# Side-chain substitutions in a nanobody designed against an Acidiplasma DUF835 protein

Target, a DUF835 domain-containing protein from Acidiplasma (possibly a single domain of it): MGFLRIIKTDRSSINSLLSRYKIGKILISDGIILDKTVLNYNVKIQRVLTPYQLENILINSHEGSFLIVISTITLESWDTMELSVVSDLIRRMVAYGNDIVINLAGPETLNCEMIQ

Starting binder, a nanobody (VHH): DVQLVESGGGLVQPGGSLRLSCAASGRTSSIKAMGWFRQAPGKAREFVVAILSDGFKIDAVSLEGRFTISRDNAKNTVYLQINSLRPEDTAVYYCASDTTSVVITSVDADKYDYWGQGTLVTVSS

Backbone model:
């Protein structure tokens, strides 16, 4: 049995999460830009636009630990059925021993002052 | 249709432990998730932990390891065990219930249909 942990943040908590958890893969929704310091960690990075893509990636991934960064805009574009599908997927992944951390990123995670 | 009553709050010293209870009554069969939130003076309400009707738990990253939720199905009661208490844990703790099992939105207070009145926890020497 793995775990599910969730944080709502509008700041660069991603490096903090990577230092606290052994993350094998980061999944980022549309509109998320990662700081280059993420490259200091041994992680794979993949973009996700839809719940279907998220399911496909997680089922085929073997990293065992995932950081999923979802923008508020992307989350709001998913209807009730899609949210239910994603919830069931996350529960199954955790039941199979995967660790999942979800960062619900607010609008302030992207601005023109971000470092290249 | 659902009533929630918290109890167990009080004054406790740093490093101590406390167990909060939330008893549900009314249409309790409709409850799919129960969660704990807290609100410190001058702060926004903060997600602590949730448990689904099948026992699946959702934790807050910021509070990991010190807050444990459990459920007694026979009593329609959830418990929040708080260990290693710190002064910053001083808050009113609220129990809430939701008729859905959507894990992603469990941290969103706006998604919970029913709320208790809260129980005050004060951590001071």
């Amino acid at each position: 049995m793995g775990f599910l942990r969730i944080i709502k943040t509008d700041r660069s908590s991603i490096n903090s999460l990577l230092s606290r958890y052994k993350i094998g893969k980061i999944l980022i929704s549309d509109g998320i830009i990662l700081d280059k310091t993420v490259l200091n960690y041994n992680v794979k990075i993949q973009r996700v636009l839809t719940p279907y893509q998220l399911e496909n990636i997680l089922i085929n991934s073997h990293e065992g630990s995932f950081l999923i960064v979802i923008s508020t805009i992307t989350l709001e574009s998913w209807d009730t059925m899609e949210l239910s599908v994603v919830s069931d997927l996350i529960r199954r992944m955790v039941a199979y021993g995967n660790d999942i951390v979800i960062n619900l990123a607010g609008p302030e995670t992207l601005n023109c002052e971000m470092i290249q | 249709d659902v009533q929630l009553v918290e109890s167990g709050g009080g004054l406790v010293q740093p490093g101590g432990s406390l167990r909060l209870s939330c008893a549900a009554s009314g249409r309790t069969s409709s409850i799919k998730a129960m969660g704990w939130f807290r609100q410190a003076p001058g702060k926004a309400r903060e997600f602590v932990v949730a448990i689904l009707s099948d026992g699946f738990k959702i934790d807050a990253v910021s509070l990991e390891g010190r807050f444990t939720i459990s459920r007694d199905n026979a009593k329609n009661t959830v418990y929040l065990q708080i260990n290693s208490l710190r002064p910053e844990d001083t808050a009113v703790y609220y129990c809430a219930s939701d008729t859905t099992s959507v894990v992603i939105t469990s941290v969103d207070a706006d998604k919970y249909d029913y709320w208790g009145q809260g129980t005050l926890v004060t951590v001071s020497s």

The site combines a strand running from target Leu4 to Lys8 with a helical surface that includes Leu75, Leu83, Val86, Ser87, Ile90, Arg91 and Val94. Binder Asp59 and Val61 hydrogen-bond to the strand, backbone to backbone. Leu52, Asp54 and Phe56 of CDR2 gather around target Arg91, while Val103 and Ile104 of CDR3 lie against the helical surface. Framework Glu64 forms a salt bridge with target Arg20. Numbering is sequential along each chain and follows no antibody scheme.

All structures and outcomes here are model predictions, so experiments might show different effects on binding. Each variant is built on and compared with the baseline, the best design up to that point.

## 1. Binder positions 56 and 103

With Phe56 to Pro and Val103 to Ala, the variant ranks far worse than the starting design. In that design, Phe56 covers target Leu4, Arg91 and Val94, and Val103 sits among Leu4, Ser87, Ile90 and Arg91. The variant cannot be placed reliably on the target. Both substitutions remove nonpolar surface from the same patch, and proline also restricts the backbone, so either could be responsible.

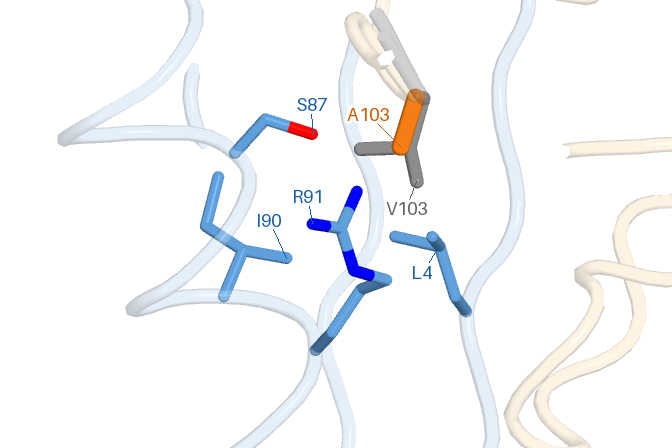
Val103 to Ala beside target Leu4, Ser87, Ile90 and Arg91, with the old side chain gray, the new one orange and target residues blue. These views use one predicted model apiece and draw its polar contacts as dashes; the discussion ignores those that don't recur across predictions.

## 2. Binder positions 52 and 59

Leu52 to Val together with Asp59 to Asn scores far below the baseline, which remains the starting design. Leu52 rests against target Arg91, and the shorter valine may not reach it. Asp59 bonds to target Leu4 and Ile6 through its backbone, which asparagine could also do, although the negative charge near Arg5 is lost. No dependable pose emerges to test either idea.

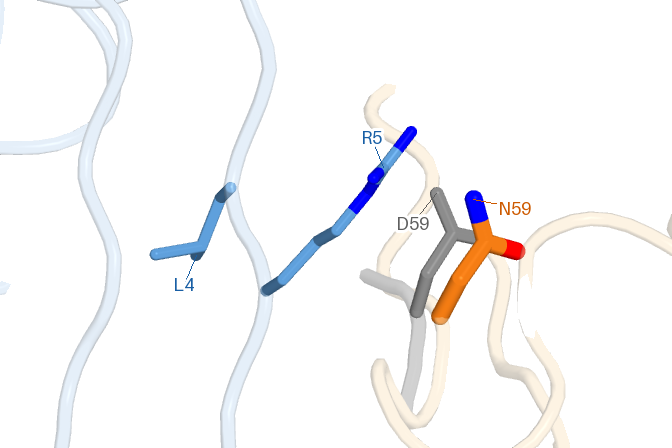
Asp59 to Asn near target Leu4 and Arg5, with the variant laid onto the baseline pose.

## 3. Binder positions 58 and 102

The variant carrying Ile58 to Val and Val102 to Ile ranks better, and both substitutions enter the baseline. Val58 keeps the contacts with target Leu4 and Ile6 despite being one carbon smaller. Val102 only grazes target Leu83 and Ser87, whereas isoleucine settles against Leu83. Nearby, binder Ile104 trades target Val86 and Ile90 for the target's own Ile102. Fuller hydrophobic contact with Leu83 is a plausible source of the gain, but neither substitution is tested alone.

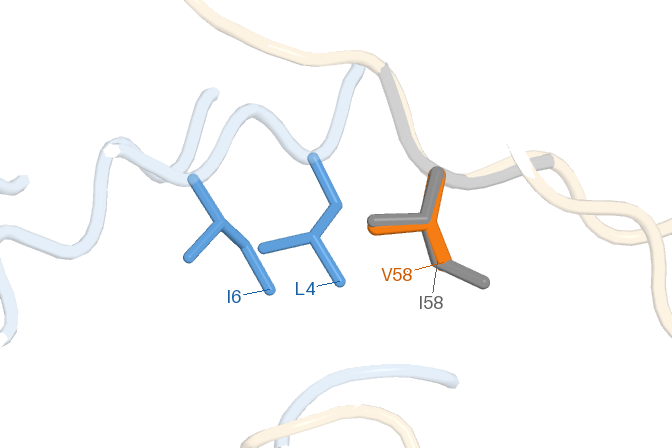
Ile58 to Val beside target Leu4 and Ile6.

## 4. Binder positions 54 and 56

Combining Asp54 to Thr with Phe56 to Val gives a variant that ranks far worse. Threonine still touches target Arg91 but, being neutral, cannot replace the aspartate's salt bridge. Valine also touches Arg91, yet loses the ring's contacts with Leu4 and Val94. Binder Ile102 comes away from target Leu83 as well. A new salt bridge between binder Asp59 and target Arg5 apparently does not compensate.

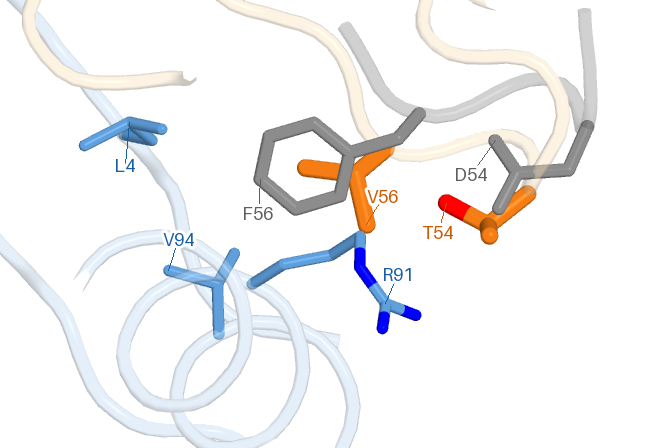
Phe56 to Val and Asp54 to Thr near target Leu4, Arg91 and Val94.

## 5. Binder positions 54 and 102

Asp54 to Ser and Ile102 to Lys put the variant far below the baseline. Serine lacks the charge that pairs with target Arg91, and lysine brings a charge to a position facing the nonpolar Leu83. Both are plausible costs, though the placement of the binder is too uncertain to show new contacts.

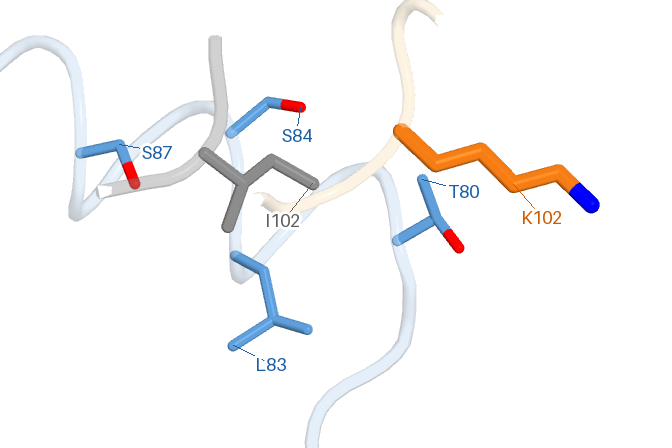
Ile102 to Lys near target Thr80, Leu83, Ser84 and Ser87, with the variant laid onto the baseline pose.

## 6. Binder positions 56 and 101

When Phe56 to Tyr is paired with Ser101 to Glu, the design ranks far worse. Tyrosine adds a hydroxyl to a ring that lies against target Leu4, Arg91 and Val94. Ser101 only brushes target Ser87 and Arg91, and glutamate could in principle pair with that arginine. However, no reliable complex is predicted, and the baseline contacts do not identify the cause.

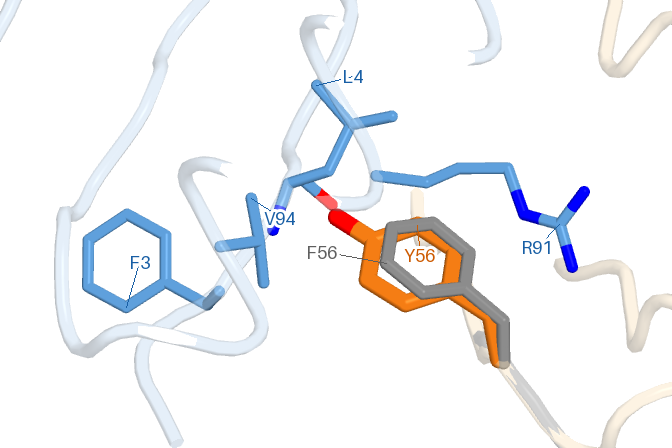
Phe56 to Tyr near target Phe3, Leu4, Arg91 and Val94, with the variant laid onto the baseline pose.

## 7. Binder positions 102 and 107

Ile102 to Leu with Val107 to Tyr scores far below the baseline. Leucine retains the size and hydrophobicity of the residue facing target Leu83 but moves its branch point. Tyrosine is much larger than the valine lying against target Ile6 and Lys8. Crowding there is one possible explanation, but the variant has no well-defined pose to confirm it.

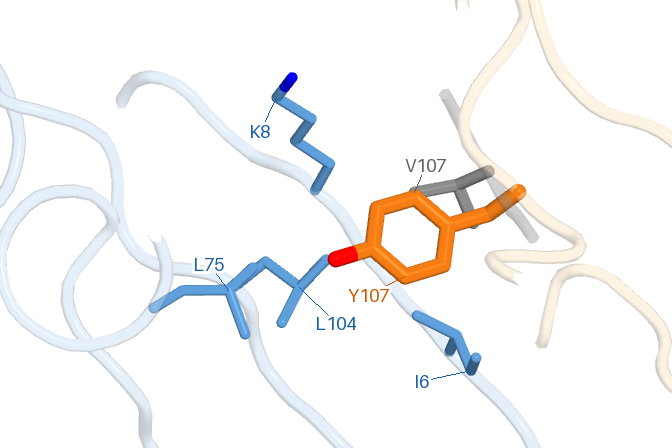
Val107 to Tyr near target Ile6, Lys8, Leu75 and Leu104, with the variant laid onto the baseline pose.

## 8. Binder positions 52 and 101

The pair Leu52 to Ser and Ser101 to Pro ranks far worse, and the model cannot settle on a binding arrangement. Serine offers little of the nonpolar surface that leucine lays against target Arg91. Position 101 has little contact to lose, but proline there could alter the course of CDR3 just ahead of its interface residues.

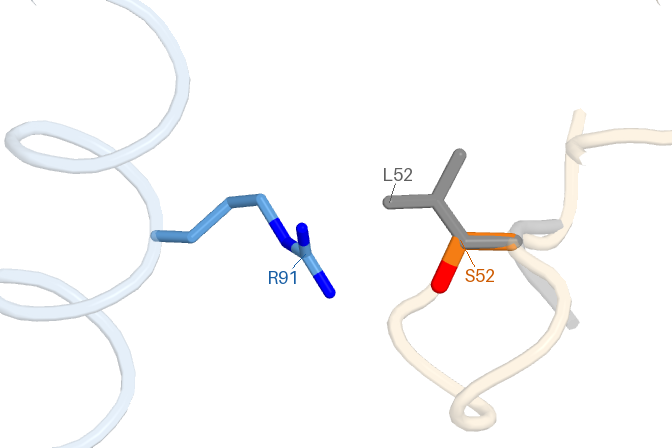
Leu52 to Ser beside target Arg91, with the variant laid onto the baseline pose.

## 9. Binder positions 59 and 103

Introducing Asp59 to Trp and Val103 to Arg leaves the design ranked far worse. Tryptophan adds considerable bulk where the binder backbone pairs with target Leu4 and Ile6. Arginine puts a long, positive side chain in the space that valine fills among target Leu4, Ser87 and Arg91. Crowding or charge repulsion may be involved, although no trustworthy pose is obtained.

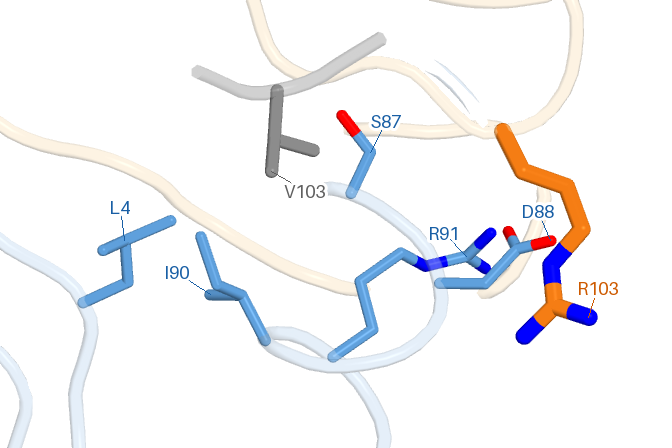
Val103 to Arg near target Leu4, Ser87, Asp88, Ile90 and Arg91, with the variant laid onto the baseline pose.

## 10. Binder positions 105 and 110

With Thr105 to Leu and Asp110 to Asn, the variant scores above the baseline and replaces it. Threonine contacts target Leu75, while leucine spans both Leu75 and Leu83, and binder Ile104 gives up its own contact with Leu75. Exchanging a small polar side chain for a larger aliphatic one plausibly suits this leucine-lined surface. Position 110 makes no persistent target contact in either form, but an indirect benefit from removing its charge cannot be excluded.

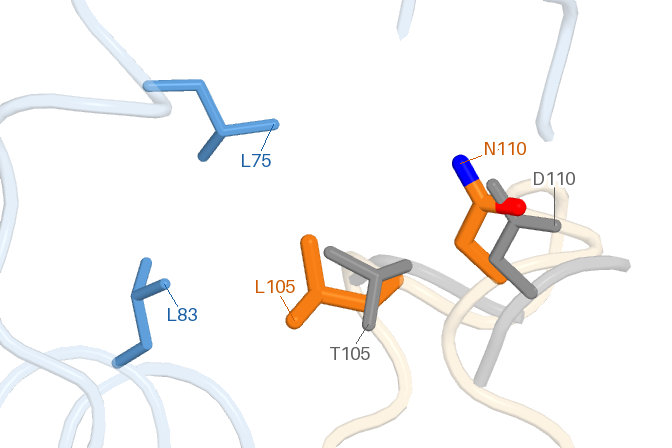
Thr105 to Leu and Asp110 to Asn, shown with target Leu75 and Leu83.

## 11. Binder positions 54 and 56

Asp54 to Glu combined with Phe56 to Tyr ranks far worse than the updated baseline. Glutamate preserves the salt bridge with target Arg91. Tyrosine keeps Leu4 and Val94, but loses Arg91 and reaches Met1. The binder shifts, breaking the backbone hydrogen bond from its Asp59 to target Leu4 and separating its Val58 from that residue. Retaining charge and aromaticity thus seems insufficient when the longer side chains come with poorer strand pairing.

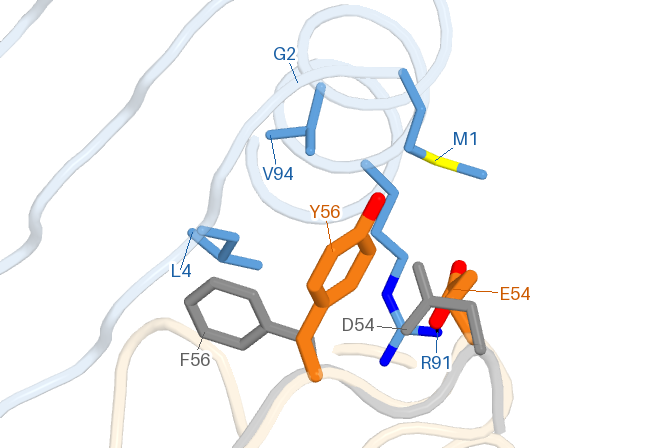
Phe56 to Tyr and Asp54 to Glu near target Met1, Leu4, Arg91 and Val94, with the old binder laid onto the new pose.

## 12. Binder positions 105 and 107

The variant with Leu105 to Phe and Val107 to Ser scores far below the baseline. Phenylalanine keeps target Leu75 and Leu83 and extends to target Val86, Ser87, Ile90 and Ile102. Meanwhile, binder Val103 loses Leu4 and Ser87, including its backbone hydrogen bond. Serine only skims target Ile6, Lys8 and Leu104, which valine covers. The ring may gain its contacts by displacing neighbors, but the loss at position 107 could matter as much.

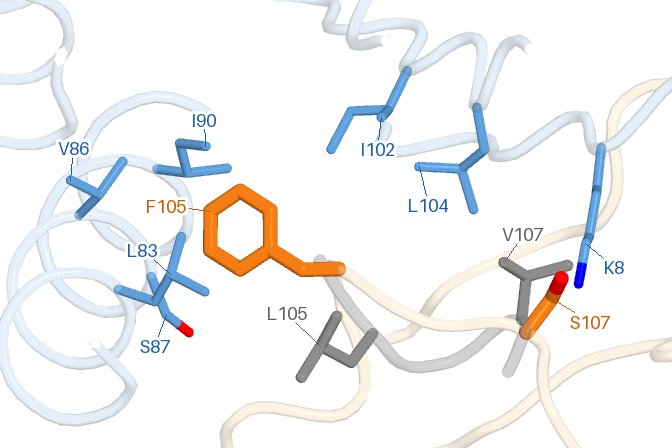
Leu105 to Phe and Val107 to Ser among target Lys8, Leu83, Val86, Ser87, Ile90, Ile102 and Leu104.

## 13. Binder positions 56 and 105

Phe56 to Leu and Leu105 to Met together rank far worse. Leu56 retains target Arg91 and Val94 but not Leu4, and Met105 retains Leu75 but not Leu83. Binder Glu64 also loses its salt bridges with target Arg5 and Arg20, while binder Ser101 gains a hydrogen bond to Arg91. Both replacements are hydrophobic, which suggests that shape and reach matter too.

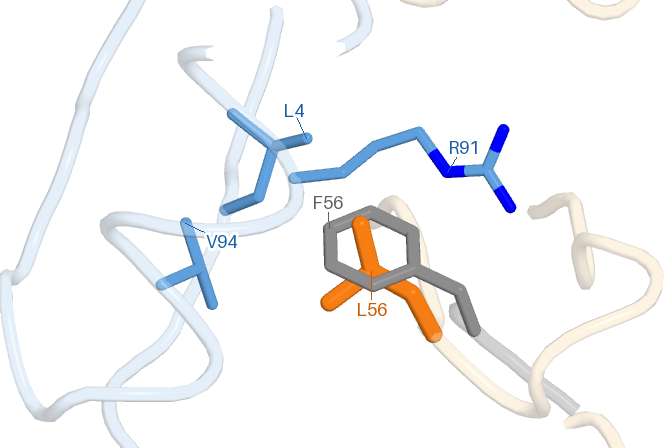
Phe56 to Leu beside target Leu4, Arg91 and Val94.

## 14. Binder positions 56 and 104

Making Phe56 to Tyr alongside Ile104 to Val drops the design far below the baseline. In the current baseline, Ile104 lies against target Val86 and Ile90, with a backbone hydrogen bond to Ser87. Valine instead contacts Leu75. Tyr56 stays with target Arg91 but leaves Leu4 and Val94 for Met114 and Gln116. The binder moves, and its Asp59 no longer bonds to the backbone of Leu4 or Ile6. Disrupted strand pairing probably contributes, whichever substitution initiates it.

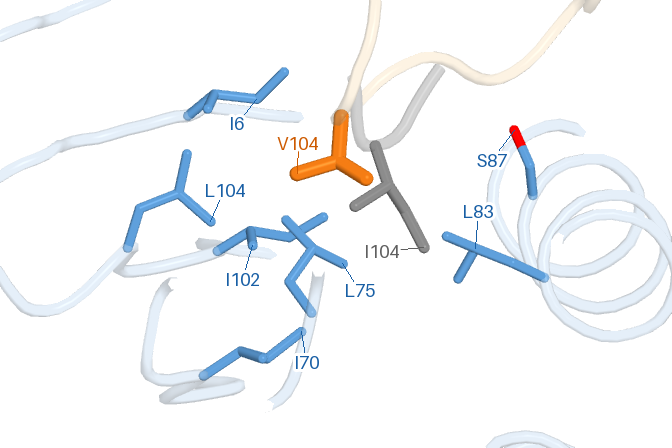
Ile104 to Val among target Ile6, Ile70, Leu75, Leu83, Ser87, Ile102 and Leu104.

## 15. Binder positions 104 and 105

A variant bearing Ile104 to Gly and Leu105 to Phe ranks far worse. Glycine has no side chain to cover target Val86 and Ile90 and only brushes Arg91. Phe105 leaves target Leu75 and Leu83 for Leu4, Ile6 and Ser87, while binder Val103 loses Leu4 and binder Ile102 loses Leu83. CDR3 appears to rearrange, and new salt bridges to target Arg5 and Lys8 do not rescue the result.

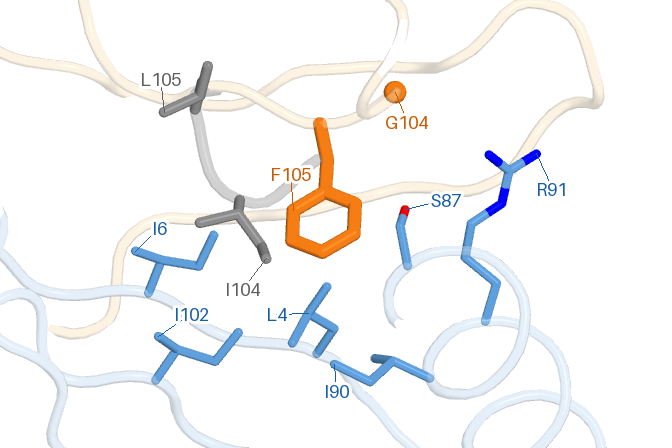
Ile104 to Gly and Leu105 to Phe near target Leu4, Ile6, Ser87, Ile90, Arg91 and Ile102, with the old binder laid onto the new pose.

## 16. Binder positions 103 and 104

Val103 to Leu with Ile104 to Ser also scores far below the baseline. Leucine, although larger than valine, loses target Leu4 and Arg91 and makes only glancing contact with Thr80 and Ser87. Serine hydrogen-bonds to Ser87 but leaves Val86 and Ile90. The binder is repositioned, and its Glu64 loses the salt bridges to target Arg5 and Arg20. The original branched pair probably helps seat the loop.

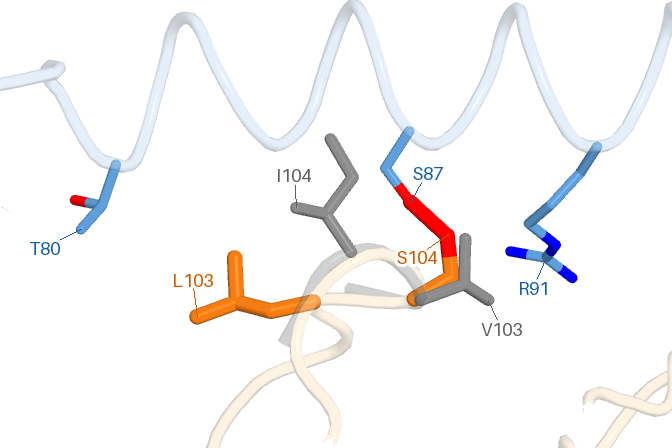
Ile104 to Ser and Val103 to Leu near target Thr80, Ser87 and Arg91, with the old binder laid onto the new pose.

## 17. Binder positions 52 and 54

Leu52 to Ala plus Asp54 to Tyr ranks far worse, and no credible placement is found. Both original residues engage target Arg91, leucine through nonpolar contact and aspartate through charge. Alanine is probably too short for the first role, and tyrosine cannot supply the second.

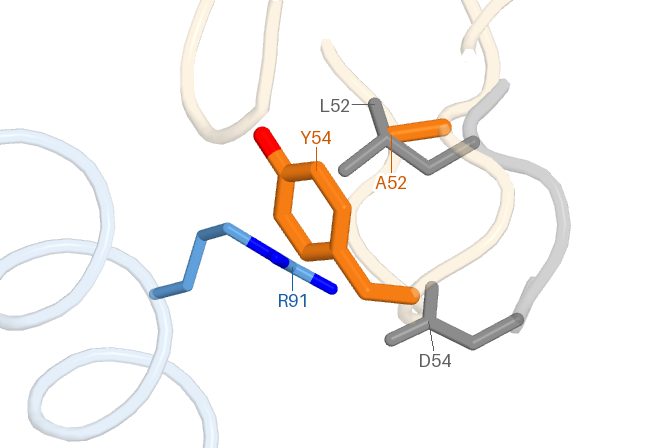
Asp54 to Tyr and Leu52 to Ala beside target Arg91, with the variant laid onto the baseline pose.

## The resulting design

The best design overall is variant 10, which carries Ile58 to Val, Val102 to Ile, Thr105 to Leu and Asp110 to Asn. It ranks far better than the starting design, and its interface is predicted with confidence.

Final sequence: DVQLVESGGGLVQPGGSLRLSCAASGRTSSIKAMGWFRQAPGKAREFVVAILSDGFKVDAVSLEGRFTISRDNAKNTVYLQINSLRPEDTAVYYCASDTTSIVILSVDANKYDYWGQGTLVTVSS

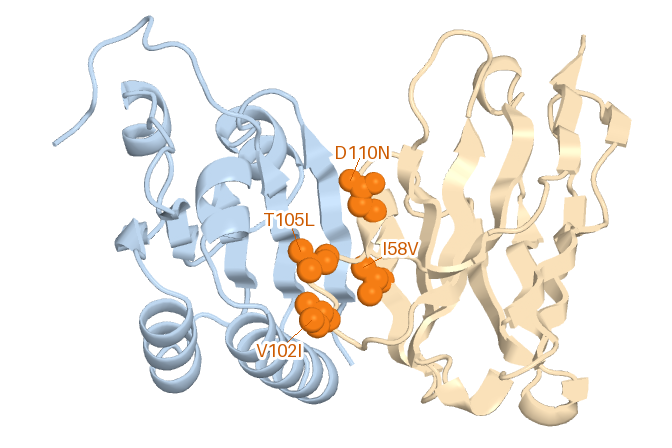
The final complex, with the target pale blue, the binder pale orange and the side chains that differ from the start as orange spheres.

## What the target asks of a binder

Because substitutions come in pairs, the preferences at individual positions are inferences.

Along the target strand, the predictions favor intact backbone pairing of binder Asp59 and Val61 with Leu4 and Ile6. Valine or isoleucine at position 58 covers the same target residues, and Val107 covers Ile6, Lys8 and Leu104. Binder Glu64, which is never varied, supplies a negative charge for target Arg5 and Arg20.

Around target Arg91, they favor leucine at binder position 52, aspartate at 54 and phenylalanine at 56, whose ring also reaches Leu4 and Val94. Every variant altering one of these ranks far worse, even with close relatives such as glutamate or tyrosine.

On the helical surface, they favor a run of branched aliphatic side chains in CDR3. Binder Ile102 and Leu105 cover target Leu83, with Leu105 also reaching Leu75. Binder Val103 fits among Leu4, Ser87 and Arg91, and binder Ile104 meets Val86 and Ile90, both with backbone hydrogen bonds to Ser87.

The predictions disfavor shrinking these CDR3 residues, making them polar or charged, and adding aromatic bulk at positions 105 or 107. Extra contacts or salt bridges bring no net predicted benefit in variants that disturb the strand pairing or the existing hydrophobic fit.